Researcher: The target is a DUF2188 domain-containing protein from Actinomycetes: MADNAWYWTFEDASGTPVEVSADFAGSTFVDQAEAEAWVGEVFADLAAEGVDSVTLFEGDRKVYGPMSLHA

The starting nanobody is: QVQLQESGGGLVQAGGSLRLSCTTSGRTASDLNLSWFRQAPGEEREFVGAIPAYGDMTVYADSVKGRFTISRDNAKNTFYLQMNSLKTEDTAVYYCAAYDRSSDPRRRGPLYWGQGTQVTVSS

Modelled complex:
């Protein structure tokens, strides 16, 4: 199986990992567009939980990030 | 349930500006989390930015941050993508896509997609 999950990590303003609520924790996606559409839906809720930026991974590969949730 | 229609695409010179519109029906704009994506020929679809159903927060991909602005006019059920300082690499079909804000964030899809509008930036 050459299956690589796409997922986000969540960071606070100091770059420290943030423990997000169960509704967001552990979410995985089948491709990049699905992961990106998801963060576009939920980024305000993530920010309310203290997330300042998100980093996108495919398996062990960092795709990009940190991407700031603040304009 | 929700229908999305992009408009405002066209040909523009590099350095110029263009404003795209995304008109919603079936649901009001105030109930939608709206994202913009783009796709150039032969490329994967690329996230551009998003605006949630509530508040005035926006998020942008690094490639467009500082040049593109997303806004909403709830009275017109319309979202906008203001594109400034356009570059030839911004050439793409631009799509708006929406989740209903009642969607479970752990479920993948359904995203509702518009049909796209072509933006061509000439040098």
């Amino acid at each position: 199986m050459a299956d690589n999950a796409w997922y986000w990590t969540f960071e606070d303003a100091s770059g420290t990992p943030v423990e997000v609520s169960a509704d967001f924790a552990g979410s995985t996606f089948v491709d990049q567009a699905e992961a990106e559409a998801w963060v576009g839906e939920v980024f305000a809720d993530l920010a309310a939980e203290g997330v300042d930026s998100v980093t996108l991974f495919e398996g062990d590969r960092k795709v990009y990030g940190p991407m700031s949730l603040h304009a | 349930q929700v229908q999305l229609q992009e408009s405002g695409g066209g040909l523009v010179q590099a350095g110029g500006s263009l404003r795209l519109s995304c008109t919603t029906s079936g649901r009001t704009a105030s109930d939608l989390n709206l994202s913009w994506f783009r796709q150039a020929p032969g490329e994967e679809r690329e996230f551009v930015g998003a605006i949630p159903a509530y508040g005035d927060m926006t998020v942008y991909a690094d490639s467009v941050k500082g040049r593109f602005t997303i806004s909403r006019d709830n009275a017109k059920n319309t979202f906008y993508l203001q594109m400034n300082s356009l570059k030839t690499e911004d050439t793409a079909v631009y799509y708006c896509a929406a989740y209903d804000r009642s969607s479970d964030p752990r479920r993948r899809g359904p995203l509702y997609w518009g049909q796209g509008t072509q933006v061509t930036v000439s040098s």

How does it sit?

Modeller: Structures and outcomes here are all computed, so each verdict on binding is a prediction, not a measurement. Numbering runs sequentially along each chain, without an antibody scheme.

The binder covers a largely helical, acidic surface. Its framework Phe37 and Phe47 lie against target Glu36, while Pro52, Met57 and Val59 of CDR2 surround target Phe43. CDR1 and CDR3 meet target Glu41.

Researcher: Is this binder improved by R108E?

Modeller: It appears not; predicted binding worsens. In CDR3, Arg108 hydrogen-bonds to the target's Thr28 backbone and rests against its Phe29. The variant has no reliable pose, perhaps because the acidic surface repels glutamate.

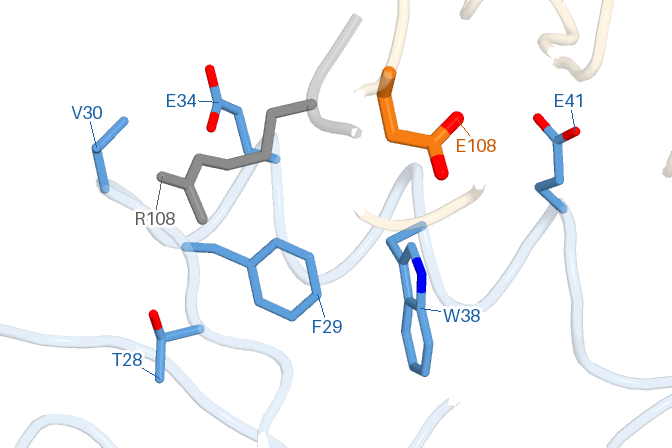
R108E near target Thr28, Phe29 and Glu34, with the old side chain gray, the new one orange and target residues blue. Throughout, dashed lines are the polar contacts of just the one model drawn; a bond that most other predictions lack is treated as absent in the text.

Researcher: I need a binder at least as good as the parent sequence, our best so far. Does I51V+G109H clear that bar?

Modeller: No, it is predicted to fall short. Binder Ile51 only grazes target Phe43, and Gly109 in CDR3 has no stable contact. The variant cannot be placed confidently, which those sparse contacts do not explain.

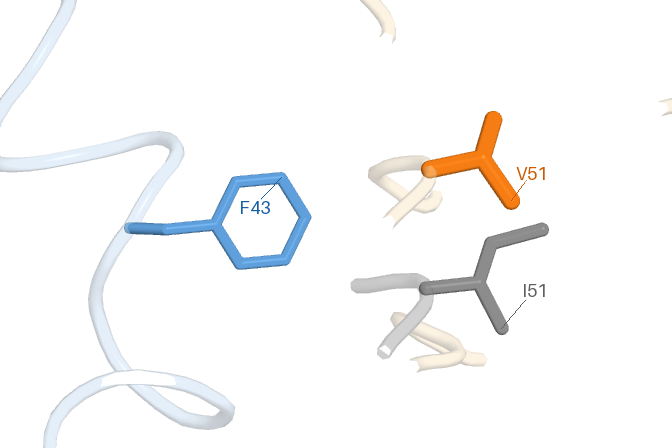
I51V beside target Phe43.

Researcher: What happens to binding when the binder carries V59D?

Modeller: It probably deteriorates. Binder Val59 nestles against target Phe43 and Leu69, whereas aspartate leaves the pose uncertain. Burying a charge in that hydrophobic patch is likely costly.

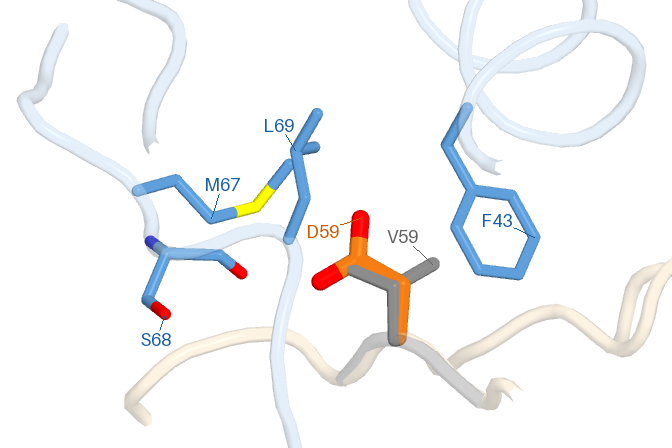
V59D overlaid on the parent's pose, near target Phe43 and Leu69.

Researcher: Is the binder improved by I51W?

Modeller: Apparently not; modelled binding weakens. The CDR2 isoleucine hardly reaches target Phe43, and tryptophan yields no dependable pose. Isoleucine may instead support the binder's own structure.

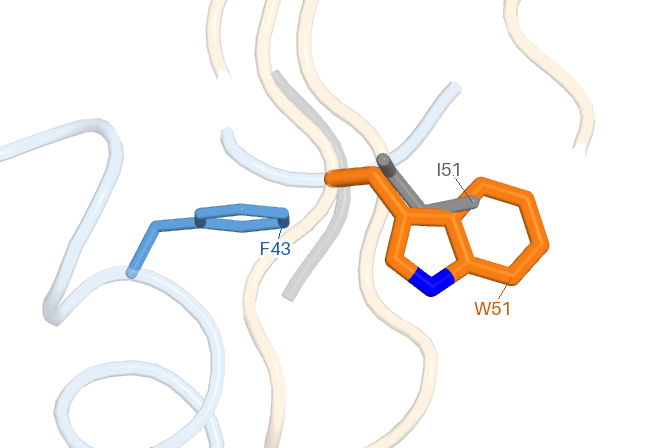
I51W overlaid on the parent's pose, beside target Phe43.

Researcher: Does S35R+A50V at least match the parent sequence?

Modeller: No, its predicted binding is weaker. Ser35 in CDR1 brushes target Gly40, and Ala50 in CDR2 sits against it. No convincing pose remains. Larger side chains may crowd the helix, though either replacement could be responsible.

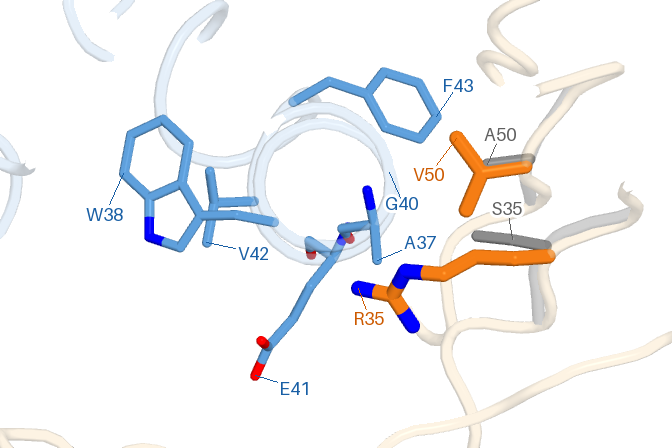
S35R+A50V overlaid on the parent's pose, near target Ala37 and Gly40.

Researcher: What happens to binding with Y99F?

Modeller: It is predicted to improve greatly, making this the parent sequence. In CDR3, Phe99 keeps tyrosine's contacts with target Ala37 and Glu41 and adds Glu34. The hydroxyl may have been awkward to accommodate.

Elsewhere, binder Lys65 gains a hydrogen bond to the target's His70 backbone, and binder Leu111 and Trp113 reach target Ala33. Some packing on target Asp23, Phe24 and Ala44 is lost.

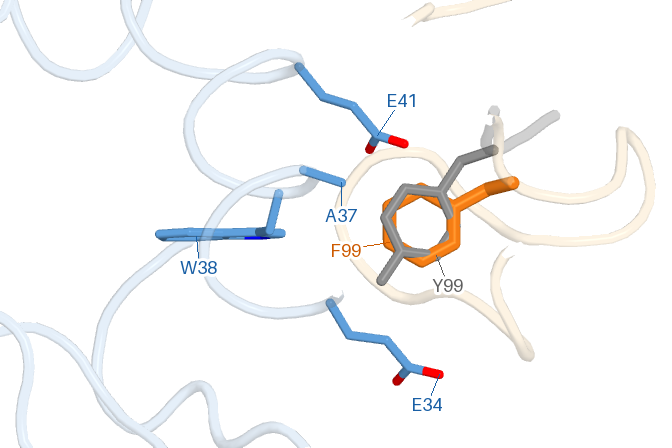
Y99F near target Glu34, Ala37 and Glu41, with the old binder overlaid on the new pose.

Researcher: Is the binder improved by N33S+F99K?

Modeller: It appears so in the predictions, and both replacements carry forward. Ser33 in CDR1 touches target Glu41, as asparagine does. Binder Lys99 gives up target Glu34 but keeps Ala37 and forms a salt bridge with Glu41, while binder Arg107 pairs with target Asp45. Complementary charge plausibly helps, although neither replacement is isolated.

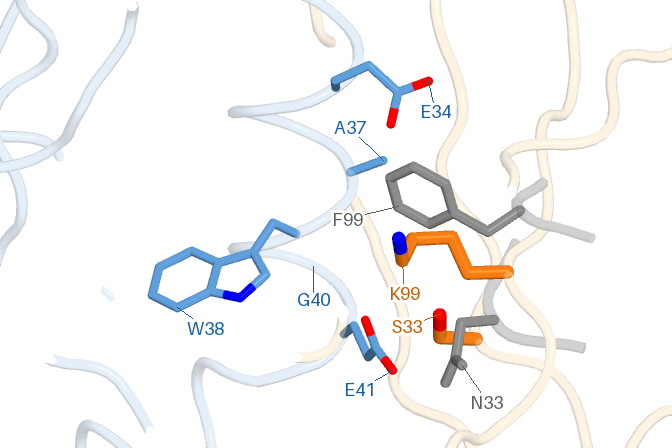
N33S+F99K near target Glu34, Ala37 and Glu41.

Researcher: Is P52K+K99W at least as good as the parent sequence?

Modeller: No, it is predicted to fall far short. Binder Lys52 retains proline's contact with target Phe43 and adds Ala44. Binder Trp99 lies against target Glu34 and Ala37 but cannot form lysine's salt bridge. Although binder Arg101 takes over target Glu41, binder Arg107 disengages. Lost charge pairing or a less rigid CDR2 could contribute.

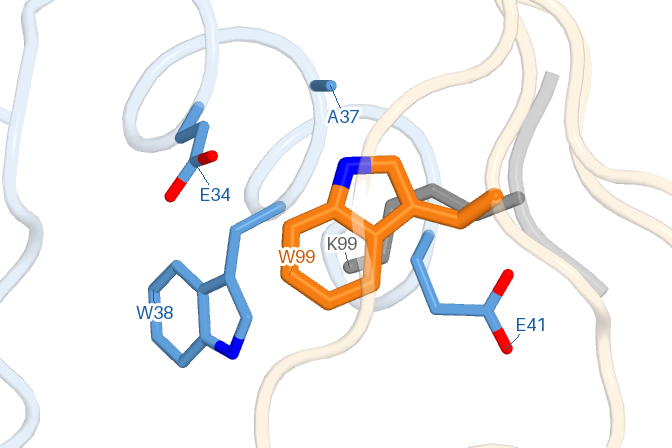
K99W near target Glu34, Ala37 and Glu41.

Researcher: What happens to binding with P105D+R108W?

Modeller: It probably deteriorates. In CDR3, Pro105 touches target Asp23, whereas aspartate finds no lasting partner, possibly through repulsion. Binder Trp108 trades arginine's contacts with target Thr28 and Phe29 for Trp38. Either loss could matter.

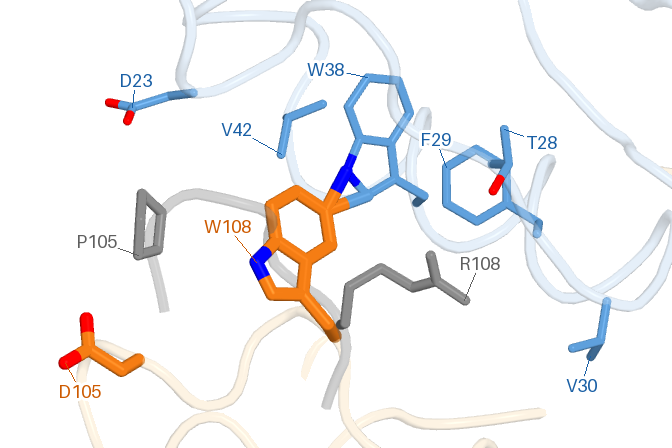
P105D+R108W near target Asp23, Thr28, Phe29 and Trp38.

Researcher: Is the binder improved by P105Y+L111R?

Modeller: It appears not; predicted binding worsens sharply. Binder Tyr105 loses proline's contact with target Asp23. In CDR3, Leu111 lies against target Glu34 and Ala37; arginine keeps Ala37 and bridges to Glu34 and Glu41. However, binder Lys99 and Arg107 lose packing, so new salt bridges need not mean a better interface.

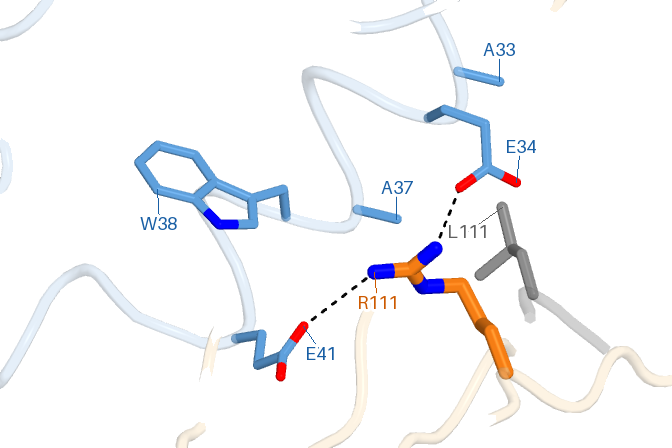
L111R near target Glu34, Ala37 and Glu41.

Researcher: Does S33N+R107H meet the bar set by the parent sequence?

Modeller: Yes, it roughly matches it in predicted binding, but is not carried forward. Binder Asn33 still touches target Glu41, while binder His107 loses arginine's salt bridges to target Glu41 and Asp45. New contacts from binder Pro105 to target Phe24 and Trp38 may compensate.

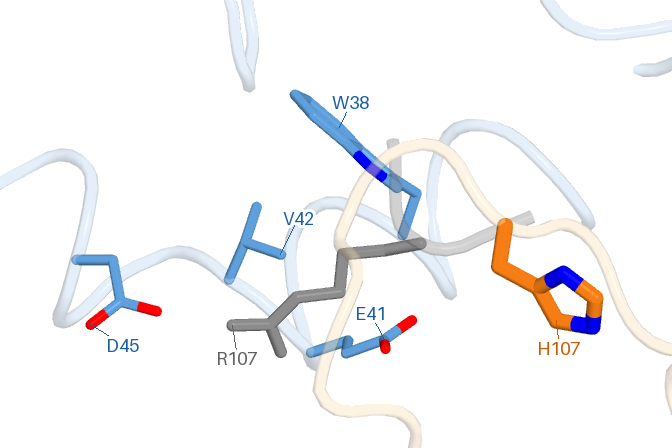
R107H near target Glu41, Val42 and Asp45.

Researcher: What happens to binding with S35I+G55S?

Modeller: It probably improves, and this becomes the parent sequence. Binder Ile35 rests against target Ala37, which serine only skims. Position 55 in CDR2 makes no stable contact either way. Binder Pro105 gains a backbone hydrogen bond to target Trp38 and binder Arg106 reaches target Asp23, while binder Arg107 lets go. Isoleucine may fill a gap, but its effect is not separated from Ser55's.

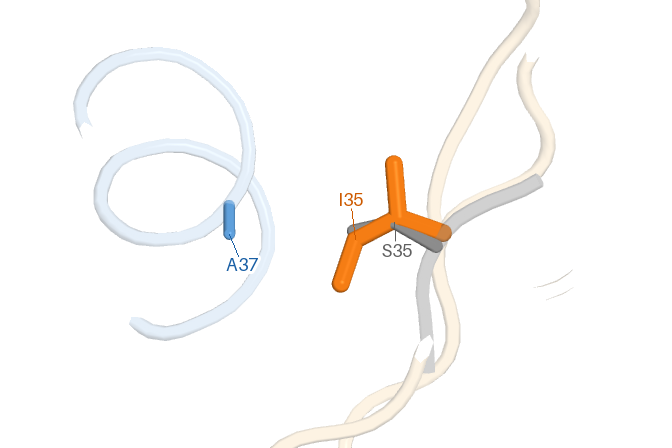
S35I beside target Ala37.

Researcher: Is the binder improved by S33E+S102N?

Modeller: It appears not; predicted binding hardly changes, so the parent sequence stays. Binder Glu33 adds contact with target Ala37 and a hydrogen bond to the target's Glu41 backbone, but brings like charges together. In CDR3, Asn102 loses serine's backbone hydrogen bond to that same glutamate. Gains and costs may cancel.

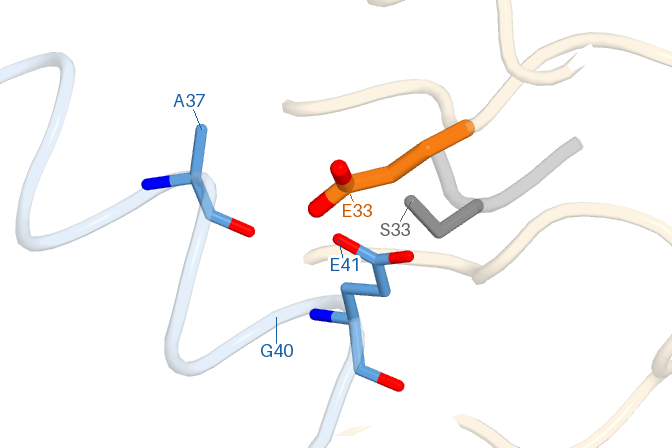
S33E near target Ala37, Gly40 and Glu41.

Researcher: Does D100N+R106H hold up against the parent sequence?

Modeller: Yes, it is predicted to be about level, though it is not adopted. Binder position 100 only grazes target Glu41 before and after. Binder His106 loses arginine's contact with target Asp23, and binder Pro105 loses its hydrogen bond. Those CDR3 contacts seem dispensable here.

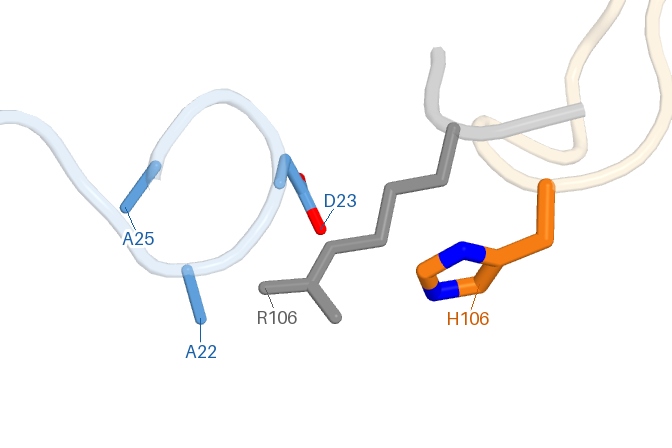
R106H near target Ala22, Asp23 and Ala25.

Researcher: What happens to binding with K99H+P105S?

Modeller: It probably deteriorates. In this parent sequence, Lys99 pairs with target Glu34 and touches Ala37; the shorter, mostly neutral histidine scarcely reaches either. Binder Ser105 loses proline's contacts with target Asp23, Phe24 and Trp38. Both losses may contribute.

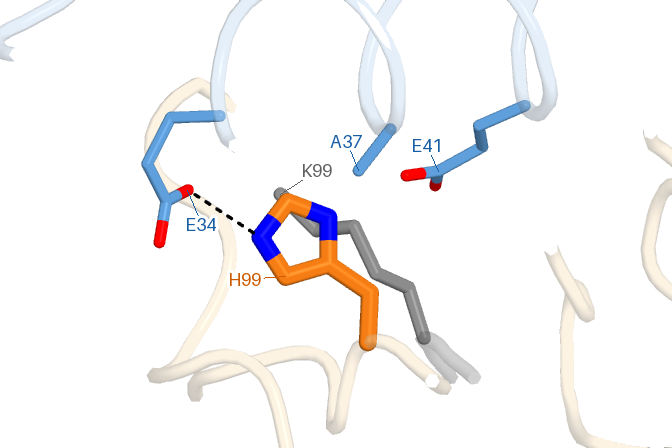
K99H near target Glu34, Ala37 and Glu41.

Researcher: Is the binder improved by S33Q+A50K?

Modeller: It appears not; predicted binding is far worse. Binder Ser33 and Ala50 sit against target Glu41 and Gly40 respectively, and the variant has no trustworthy pose. Glycine permits a close approach that may leave no room for lysine, though glutamine could also contribute.

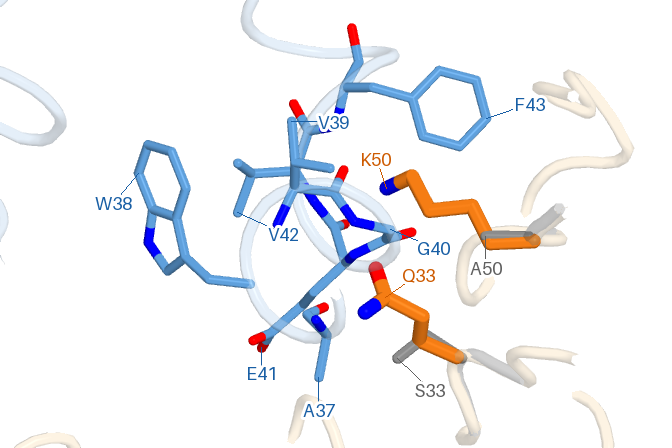
S33Q+A50K overlaid on the parent's pose, near target Gly40 and Glu41.

Researcher: Which design is best overall?

Modeller: The one carrying N33S+S35I+G55S+Y99K, predicted to bind far better than the start, with a confidently modelled interface: QVQLQESGGGLVQAGGSLRLSCTTSGRTASDLSLIWFRQAPGEEREFVGAIPAYSDMTVYADSVKGRFTISRDNAKNTFYLQMNSLKTEDTAVYYCAAKDRSSDPRRRGPLYWGQGTQVTVSS

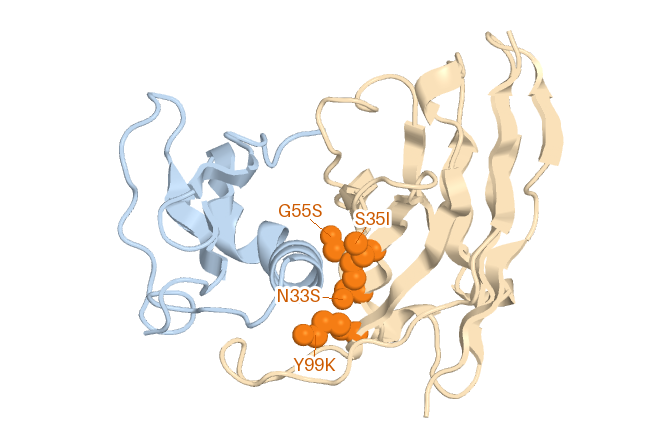
The final complex, with the target pale blue, the binder pale orange and the N33S+S35I+G55S+Y99K side chains as orange spheres.

Researcher: What does this target want from a binder?

Modeller: The predictions favor close nonpolar packing along its helix: binder Ile35 and Leu111 on target Ala37, the binder's small Ala50 opposite target Gly40, and binder Pro52, Met57 and Val59 around target Phe43. Framework aromatics cover target Ala33, Glu36 and Met67.

At binder position 99, they favor phenylalanine over tyrosine and, together with Ser33, a lysine within reach of the target's glutamates. They also favor keeping binder Ile51 and Arg108, and probably Pro105, although it only ever changes alongside another residue.

They disfavor acidic side chains at binder positions 59 and 108 and, judging from paired replacements, extra bulk at 50 or new salt bridges that come at the expense of existing packing.